The target was a nuclear transport factor 2 family protein from Streptomyces inhibens. The binding site lay mainly on its β-strands and adjoining loops.

Target sequence: MAVDIDQFVDRYIAVWNEPDPVARRRRIAEVWAADAVELTPEARYQGLEALEERVTSAHNQLVRDGGHLFRSAGDATAHHGAVSFTTHMIPAAGGAIAWTGRTFATLDEDRRIRYEYQFTVDLTKAPA

Starting 63-residue minibinder: QDDLEEQIELIEEELEMLDEMEDDVEENDELSPEDKETLLEEIRDYKEELEEAKEALEELLRQ

The two are predicted to dock like this:
């Protein structure tokens, strides 16, 4: 039976929006494998400690202090034990999407992320 | 005009970073061949969109 990928993406995104550091740490361990790796264009993060630092820094800068929220675009697809999906960052007060990213994640046997590749995709917005 | 040139530079930098990500995917022995193919196709599709956007911005600069 296929995993409900919308529920997976909701749990993934909830990590980035979670304001309580204790709950954030718990959510990270529920979404990523203990030996997970995330690659972004800027850096590679390996293991739950590095991921917690990565997520906490992004949350503090972009959500807590930056006034944004992350949301699913609702386009998740499954690929042979992997998932890919689009995430939007929006102002919590409303307004235009401030950032869009693509995530491709392979899952381990417990349905946690083993490898994640994430990159920015909204640089192509054409003039109107 | 400076805005168009700045957007082009941002696209060029992203294309370079995506090239580096493709290299990482190719070298990742823990990805199955199917996962590599799927991910590389996604990256390449986005690079094609970036190349098209860059060409459109370059056309605007030429007017």

Initially, the binder's two helices placed Leu18, Met21, Leu39 and Ile43 against an aromatic patch formed by target Phe104, Tyr117 and Phe119. All structures and binding effects were computed, and none was tested experimentally. Below, residues belong to the binder unless assigned to the target.

## Variant 1

The predicted binding outlook for Asp24Pro/Leu57His was negative relative to the start. In helix 1, Asp24 had hydrogen-bonded to target Tyr117, whereas Leu57 in helix 2 had no stable contact. No reliable pose emerged, possibly because proline removed that bond and disturbed the helix.

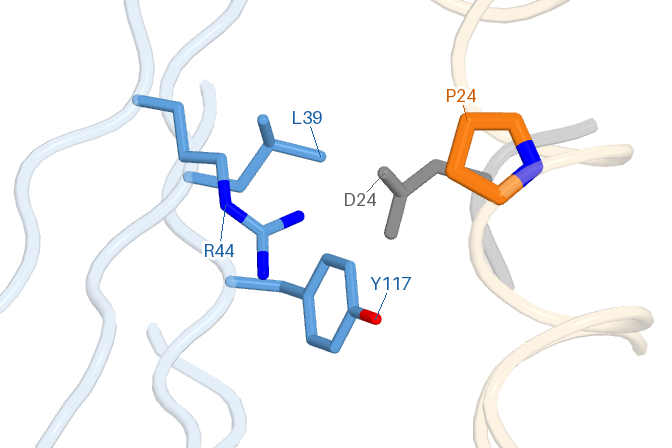
Asp24Pro overlaid on the earlier pose, with the old side chain gray, the new one orange and target Leu39, Arg44 and Tyr117 blue. Throughout, dashed lines are the polar contacts of just the one model drawn; the description keeps to bonds found in a majority of the models.

## Variant 2

With Leu31Met/Glu42Leu, the binder was predicted to hold the target far more firmly. Position 42 in helix 2 exchanged a salt bridge with target Arg102 for packing against target Thr77, Ala82, Val83, Ser84 and Phe104, a largely nonpolar surface that plausibly suited leucine. In the loop, Met31 retained contact with target Tyr117 and added Tyr115. The pose shifted, and Glu14 took over the salt bridge. Both substitutions were carried forward, their separate contributions unresolved.

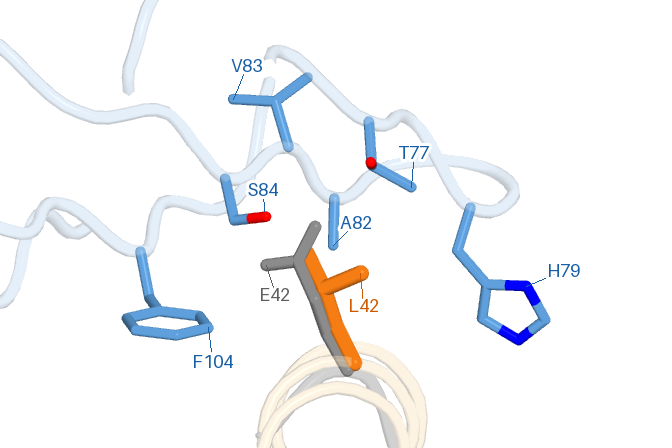
Glu42Leu near target Thr77, Ala82, Val83, Ser84 and Phe104, with the old binder overlaid on the new pose.

## Variant 3

The predicted affinity with Glu6Trp/Glu41Asn fell far below that of the best design so far. Glu6 in helix 1 had touched target Lys125, and Glu41 in helix 2 had hydrogen-bonded to target His79. Neither replacement kept a stable contact, and the binder docked differently.

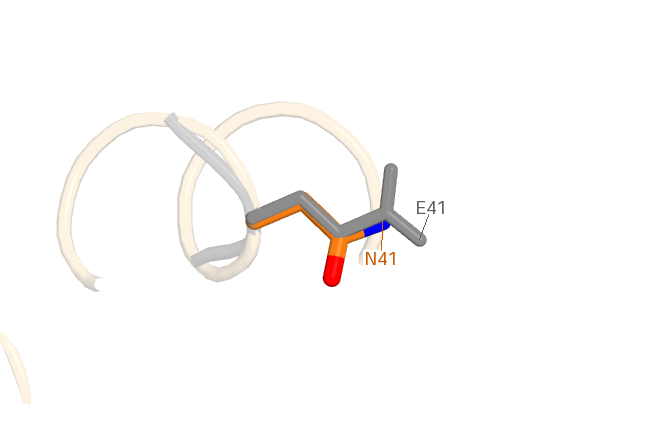
Glu41Asn, with the old binder overlaid on the new pose and no target residue close enough to draw.

## Variant 4

For Ile43Gly, the computed outlook was strongly negative. Removing this helix 2 side chain eliminated its packing against target Phe104. The pose shifted, and hydrogen bonds to target Tyr117 and His79 disappeared. Glycine may also have destabilized the helix.

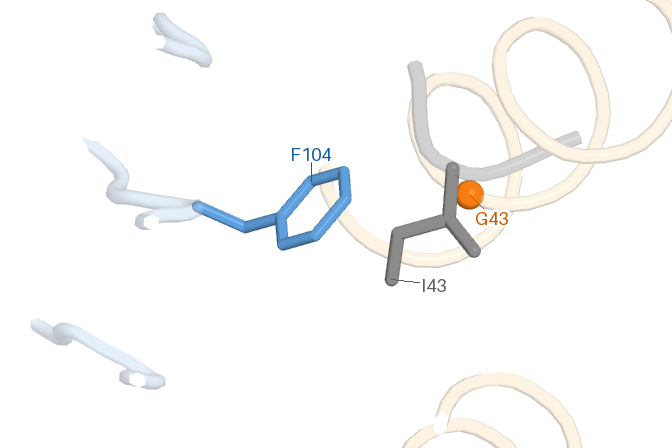
Ile43Gly beside target Phe104.

## Variant 5

With Met17Tyr/Met21Trp, the modeled binder held the target far less firmly. Both helix 1 methionines had rested on target Phe119, with Met21 also reaching target Phe104 and Tyr117. The variant could not be placed reliably, suggesting that two rigid rings crowded this surface.

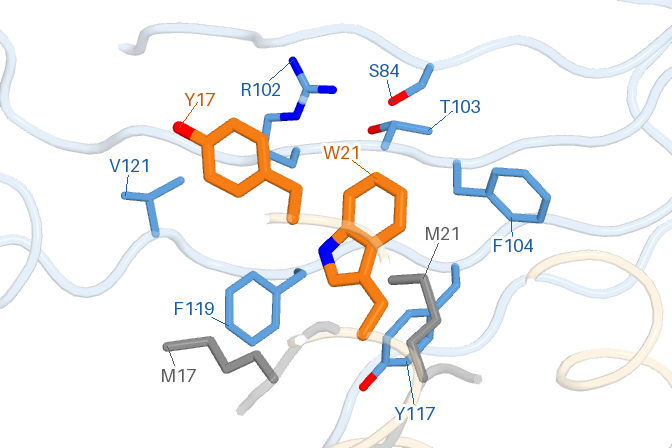
Met17Tyr/Met21Trp near target Arg102, Phe104, Tyr117 and Phe119.

## Variant 6

The expected affinity with Leu18Val/Asp35Asn trailed the best design so far by a wide margin. Leu18 in helix 1 had spanned target Phe104 and Phe119, while Asp35 in helix 2 had paired with target Arg114. Shorter reach, lost charge or both could explain why no dependable pose was found.

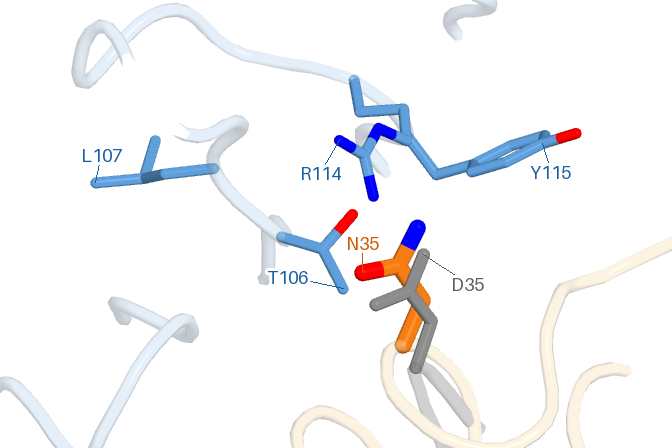
Asp35Asn overlaid on the earlier pose, near target Thr106, Arg114 and Tyr115.

## Variant 7

The predicted outlook for Glu41Tyr was positive. Position 41 lost its hydrogen bond to target His79 but still packed against it. An aromatic ring may have complemented the histidine better, although the contacts alone did not explain the gain. Tyr41 was carried forward.

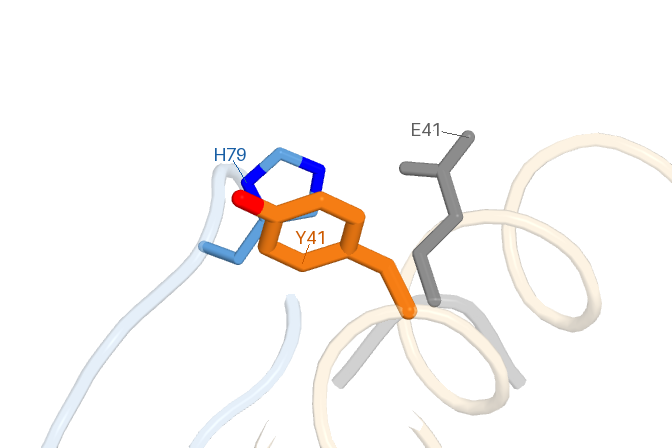
Glu41Tyr beside target His79.

## Variant 8

With Asn28Phe/Ile43Glu, the binder was expected to grip the target much less firmly. Loop position 28 lost its hydrogen bond to target Tyr117, and position 43 left target Phe104, probably a poor partner for a carboxylate. In the shifted pose, Glu14 and Leu18 also lost target Phe119.

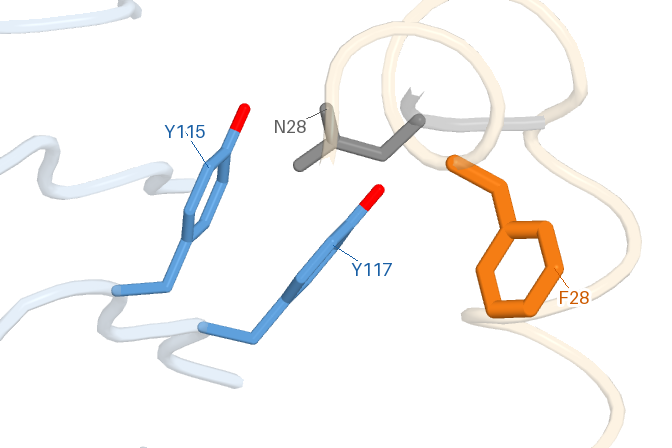
Asn28Phe near target Tyr115 and Tyr117.

## Variant 9

The computed affinity conferred by Glu14Val lay far below that of the best design so far. In helix 1, valine still touched target Phe119 and Val121 but could not form the salt bridge to target Arg102. The binder shifted and lost several of its loop contacts, suggesting that the charge pair helped position it.

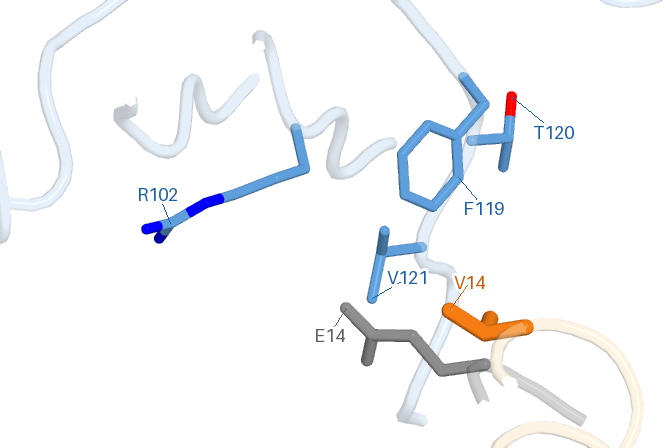
Glu14Val near target Arg102, Phe119 and Val121.

## Variant 10

Glu30His/Leu39Ala had a strongly negative modeled outlook. In the loop, Glu30 had formed a salt bridge with target Arg44 and a hydrogen bond with target Tyr115. In helix 2, Leu39 had covered target Phe104, Ala105, Thr106 and Tyr117. No reliable pose remained, plausibly reflecting the loss of charge and nonpolar bulk.

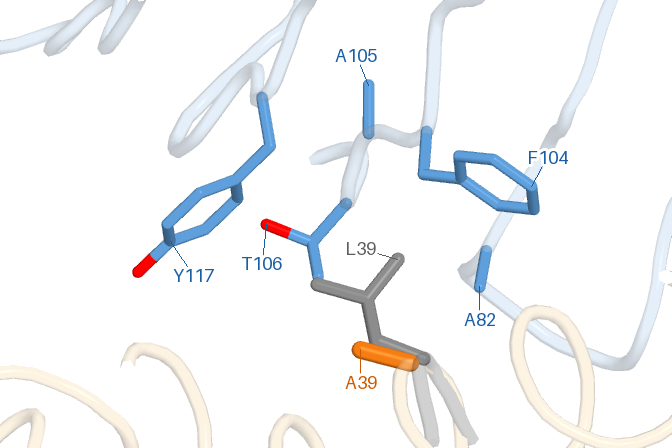
Leu39Ala overlaid on the earlier pose, near target Phe104, Ala105, Thr106 and Tyr117.

## Variant 11

With Thr38Ala/Leu39Met, the binder was predicted to hold the target about as firmly. Methionine, similar to leucine in size and character, reached the same target residues. Neighboring Ala38 only grazed target His79 and His80, where threonine had packed. Neither substitution was retained.

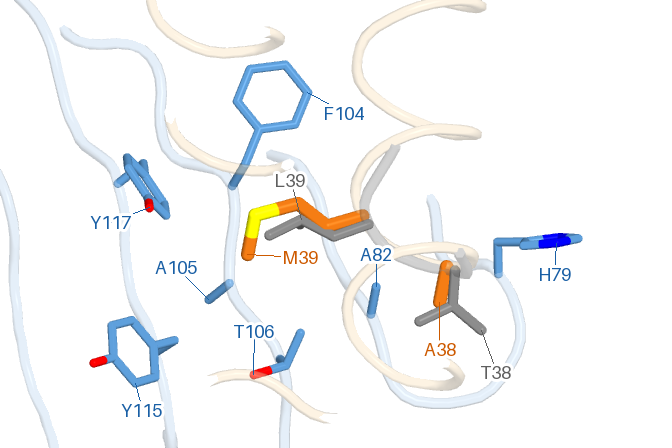
Thr38Ala/Leu39Met near target His79, Ala82, Phe104 and Tyr117.

## Variant 12

The predicted affinity with Glu30Leu/Ile43Ala trailed that of the best design so far. Leu30 gave up the polar bonds to target Arg44 and Tyr115 and merely brushed target Pro41 and Glu42. The small Ala43 scarcely reached target Phe104. Either loss could have contributed.

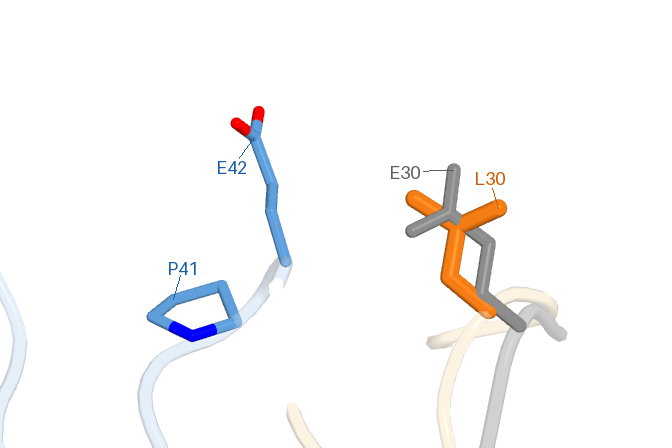
Glu30Leu near target Pro41 and Glu42, with the old binder overlaid on the new pose.

## Variant 13

The computed outlook for Glu30Asn was negative. Asn30 made a backbone hydrogen bond with target Tyr115 but lacked the salt bridge to target Arg44. A shorter, neutral side chain apparently could not replace glutamate here.

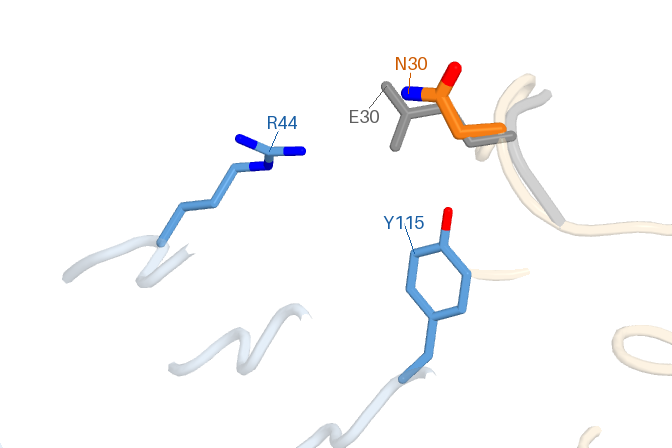
Glu30Asn near target Arg44 and Tyr115.

## Variant 14

With Glu14Ala/Leu39Met, the modeled binder held the target less firmly. Met39 preserved leucine's contacts and added target Tyr115. Ala14 only skimmed target Phe119, and target Arg102 lost both its salt bridge and its hydrogen bond with binder Tyr46. Position 14 was the likelier cause, though it was not isolated here.

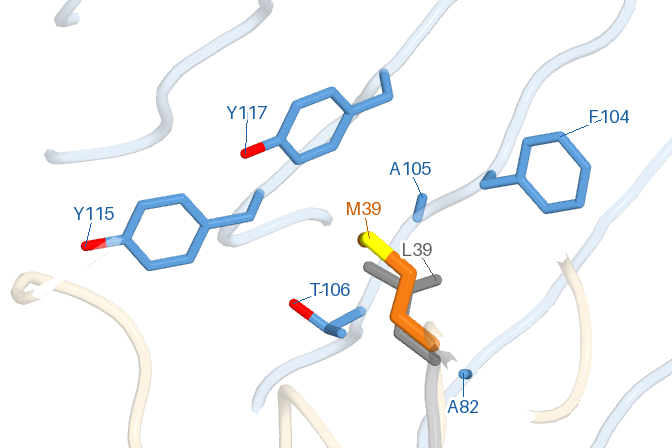
Leu39Met near target Phe104, Thr106, Tyr115 and Tyr117.

## Variant 15

The expected affinity with Leu18Lys/Leu39Val fell far short of the best design so far. Both leucines had lain against the target's aromatic patch, sharing its Phe104. A charge at one position and a shorter, β-branched side chain at the other probably fitted poorly, and the pose became uncertain.

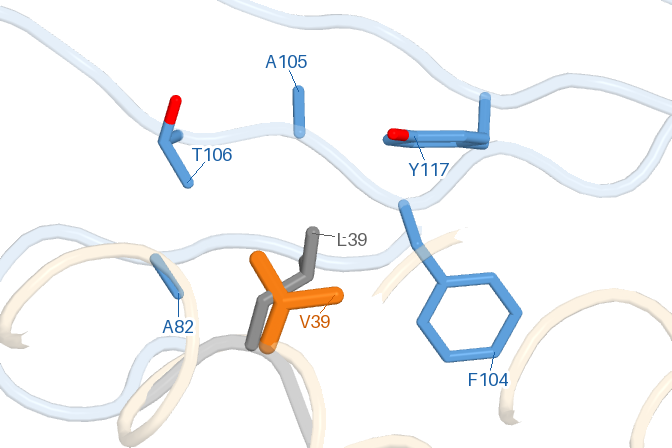
Leu39Val overlaid on the earlier pose, near target Phe104, Thr106 and Tyr117.

## Variant 16

For Glu14Val/Leu40Val, the predicted outlook was strongly negative. Position 40 in helix 2 had no stable contact before or after. Val14 touched target Val121 and Leu123 in a shifted pose, without the salt bridge to target Arg102. The result resembled that of Glu14Val alone.

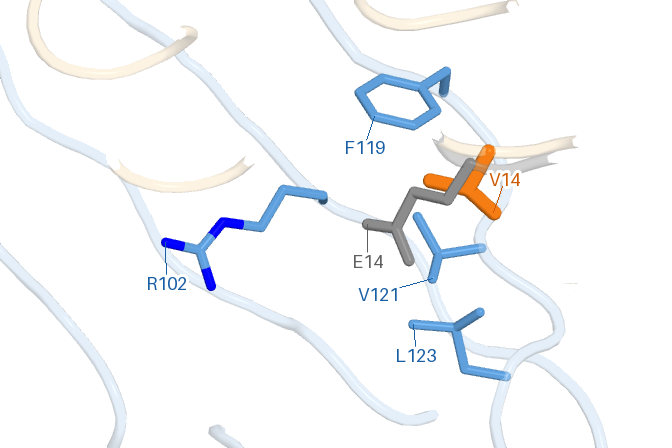
Glu14Val near target Arg102, Phe119, Val121 and Leu123.

## Variant 17

With Met17Lys/Met21Thr, the binder was predicted to hold the target more firmly. Lys17 kept the packing against target Phe119 while adding a hydrogen bond to the backbone of target Thr120 and a salt bridge to target Asp122. Lysine's long hydrocarbon stem and charged tip appeared well suited to this boundary. The smaller Thr21 retained only target Tyr117. Neither was tested alone, and both were carried forward.

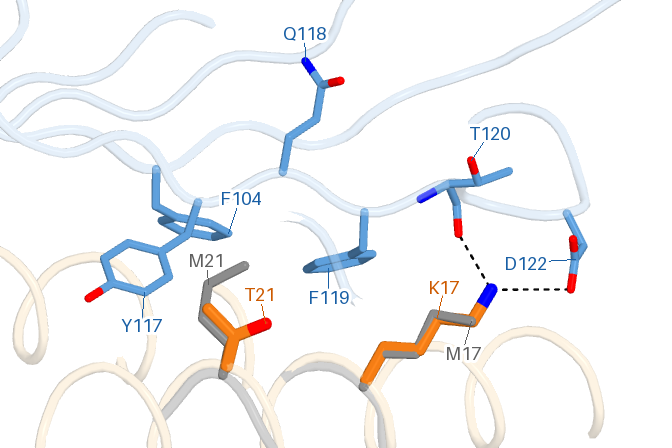
Met17Lys/Met21Thr near target Tyr117, Phe119, Thr120 and Asp122.

## Variant 18

The computed affinity with Leu10Arg/Glu14Val was far below that of the best design so far. In helix 1, Leu10 had only grazed the target, whereas Arg10 packed against target Leu123 and Lys125 and hydrogen-bonded to the latter's backbone. These gains apparently could not offset the lost salt bridge to target Arg102 and the loss of both polar bonds made by binder Lys17.

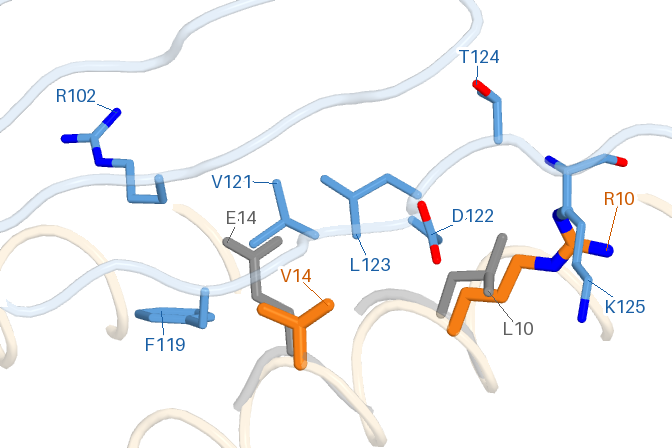
Leu10Arg/Glu14Val near target Arg102, Val121, Leu123 and Lys125.

## Final design and target preferences

Variant 17 was the best overall. It carried Met17Lys/Met21Thr/Leu31Met/Glu41Tyr/Glu42Leu and was predicted to bind far better than the start, with a confidently modeled interface.

Final sequence: QDDLEEQIELIEEELEKLDETEDDVEENDEMSPEDKETLLYLIRDYKEELEEAKEALEELLRQ

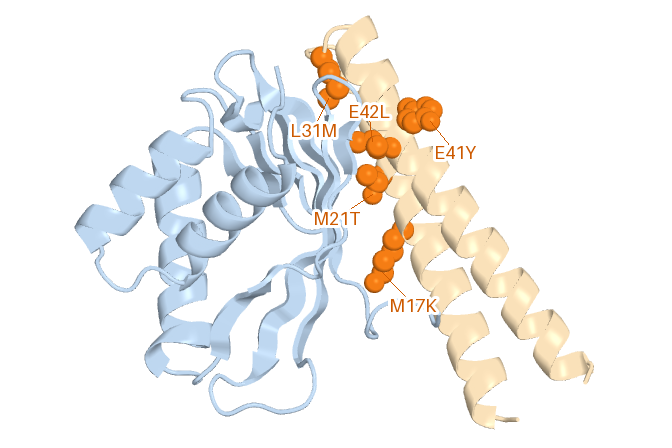
The final complex, with the target pale blue, the binder pale orange and side chains that differ from the start as orange spheres.

The predictions favored substantial aliphatic side chains at binder positions 18, 39, 42 and 43, surrounding target Phe104. Leucine occupied the first three and isoleucine the last, while methionine appeared acceptable at 39. Beside this core, Met31 lay against target Tyr115 and Tyr117, and tyrosine was preferred to glutamate at 41, against target His79.

Around the edge, the predictions favored complementary charges: Glu14 for target Arg102, Glu30 for target Arg44 and, on the evidence of a paired substitution, Lys17 for target Asp122. They argued most directly against neutralizing either glutamate or removing the side chain at 43. Combined substitutions also suggested avoiding shortened or charged core residues, a pair of bulky aromatics at 17 and 21, and proline at 24 in the first helix.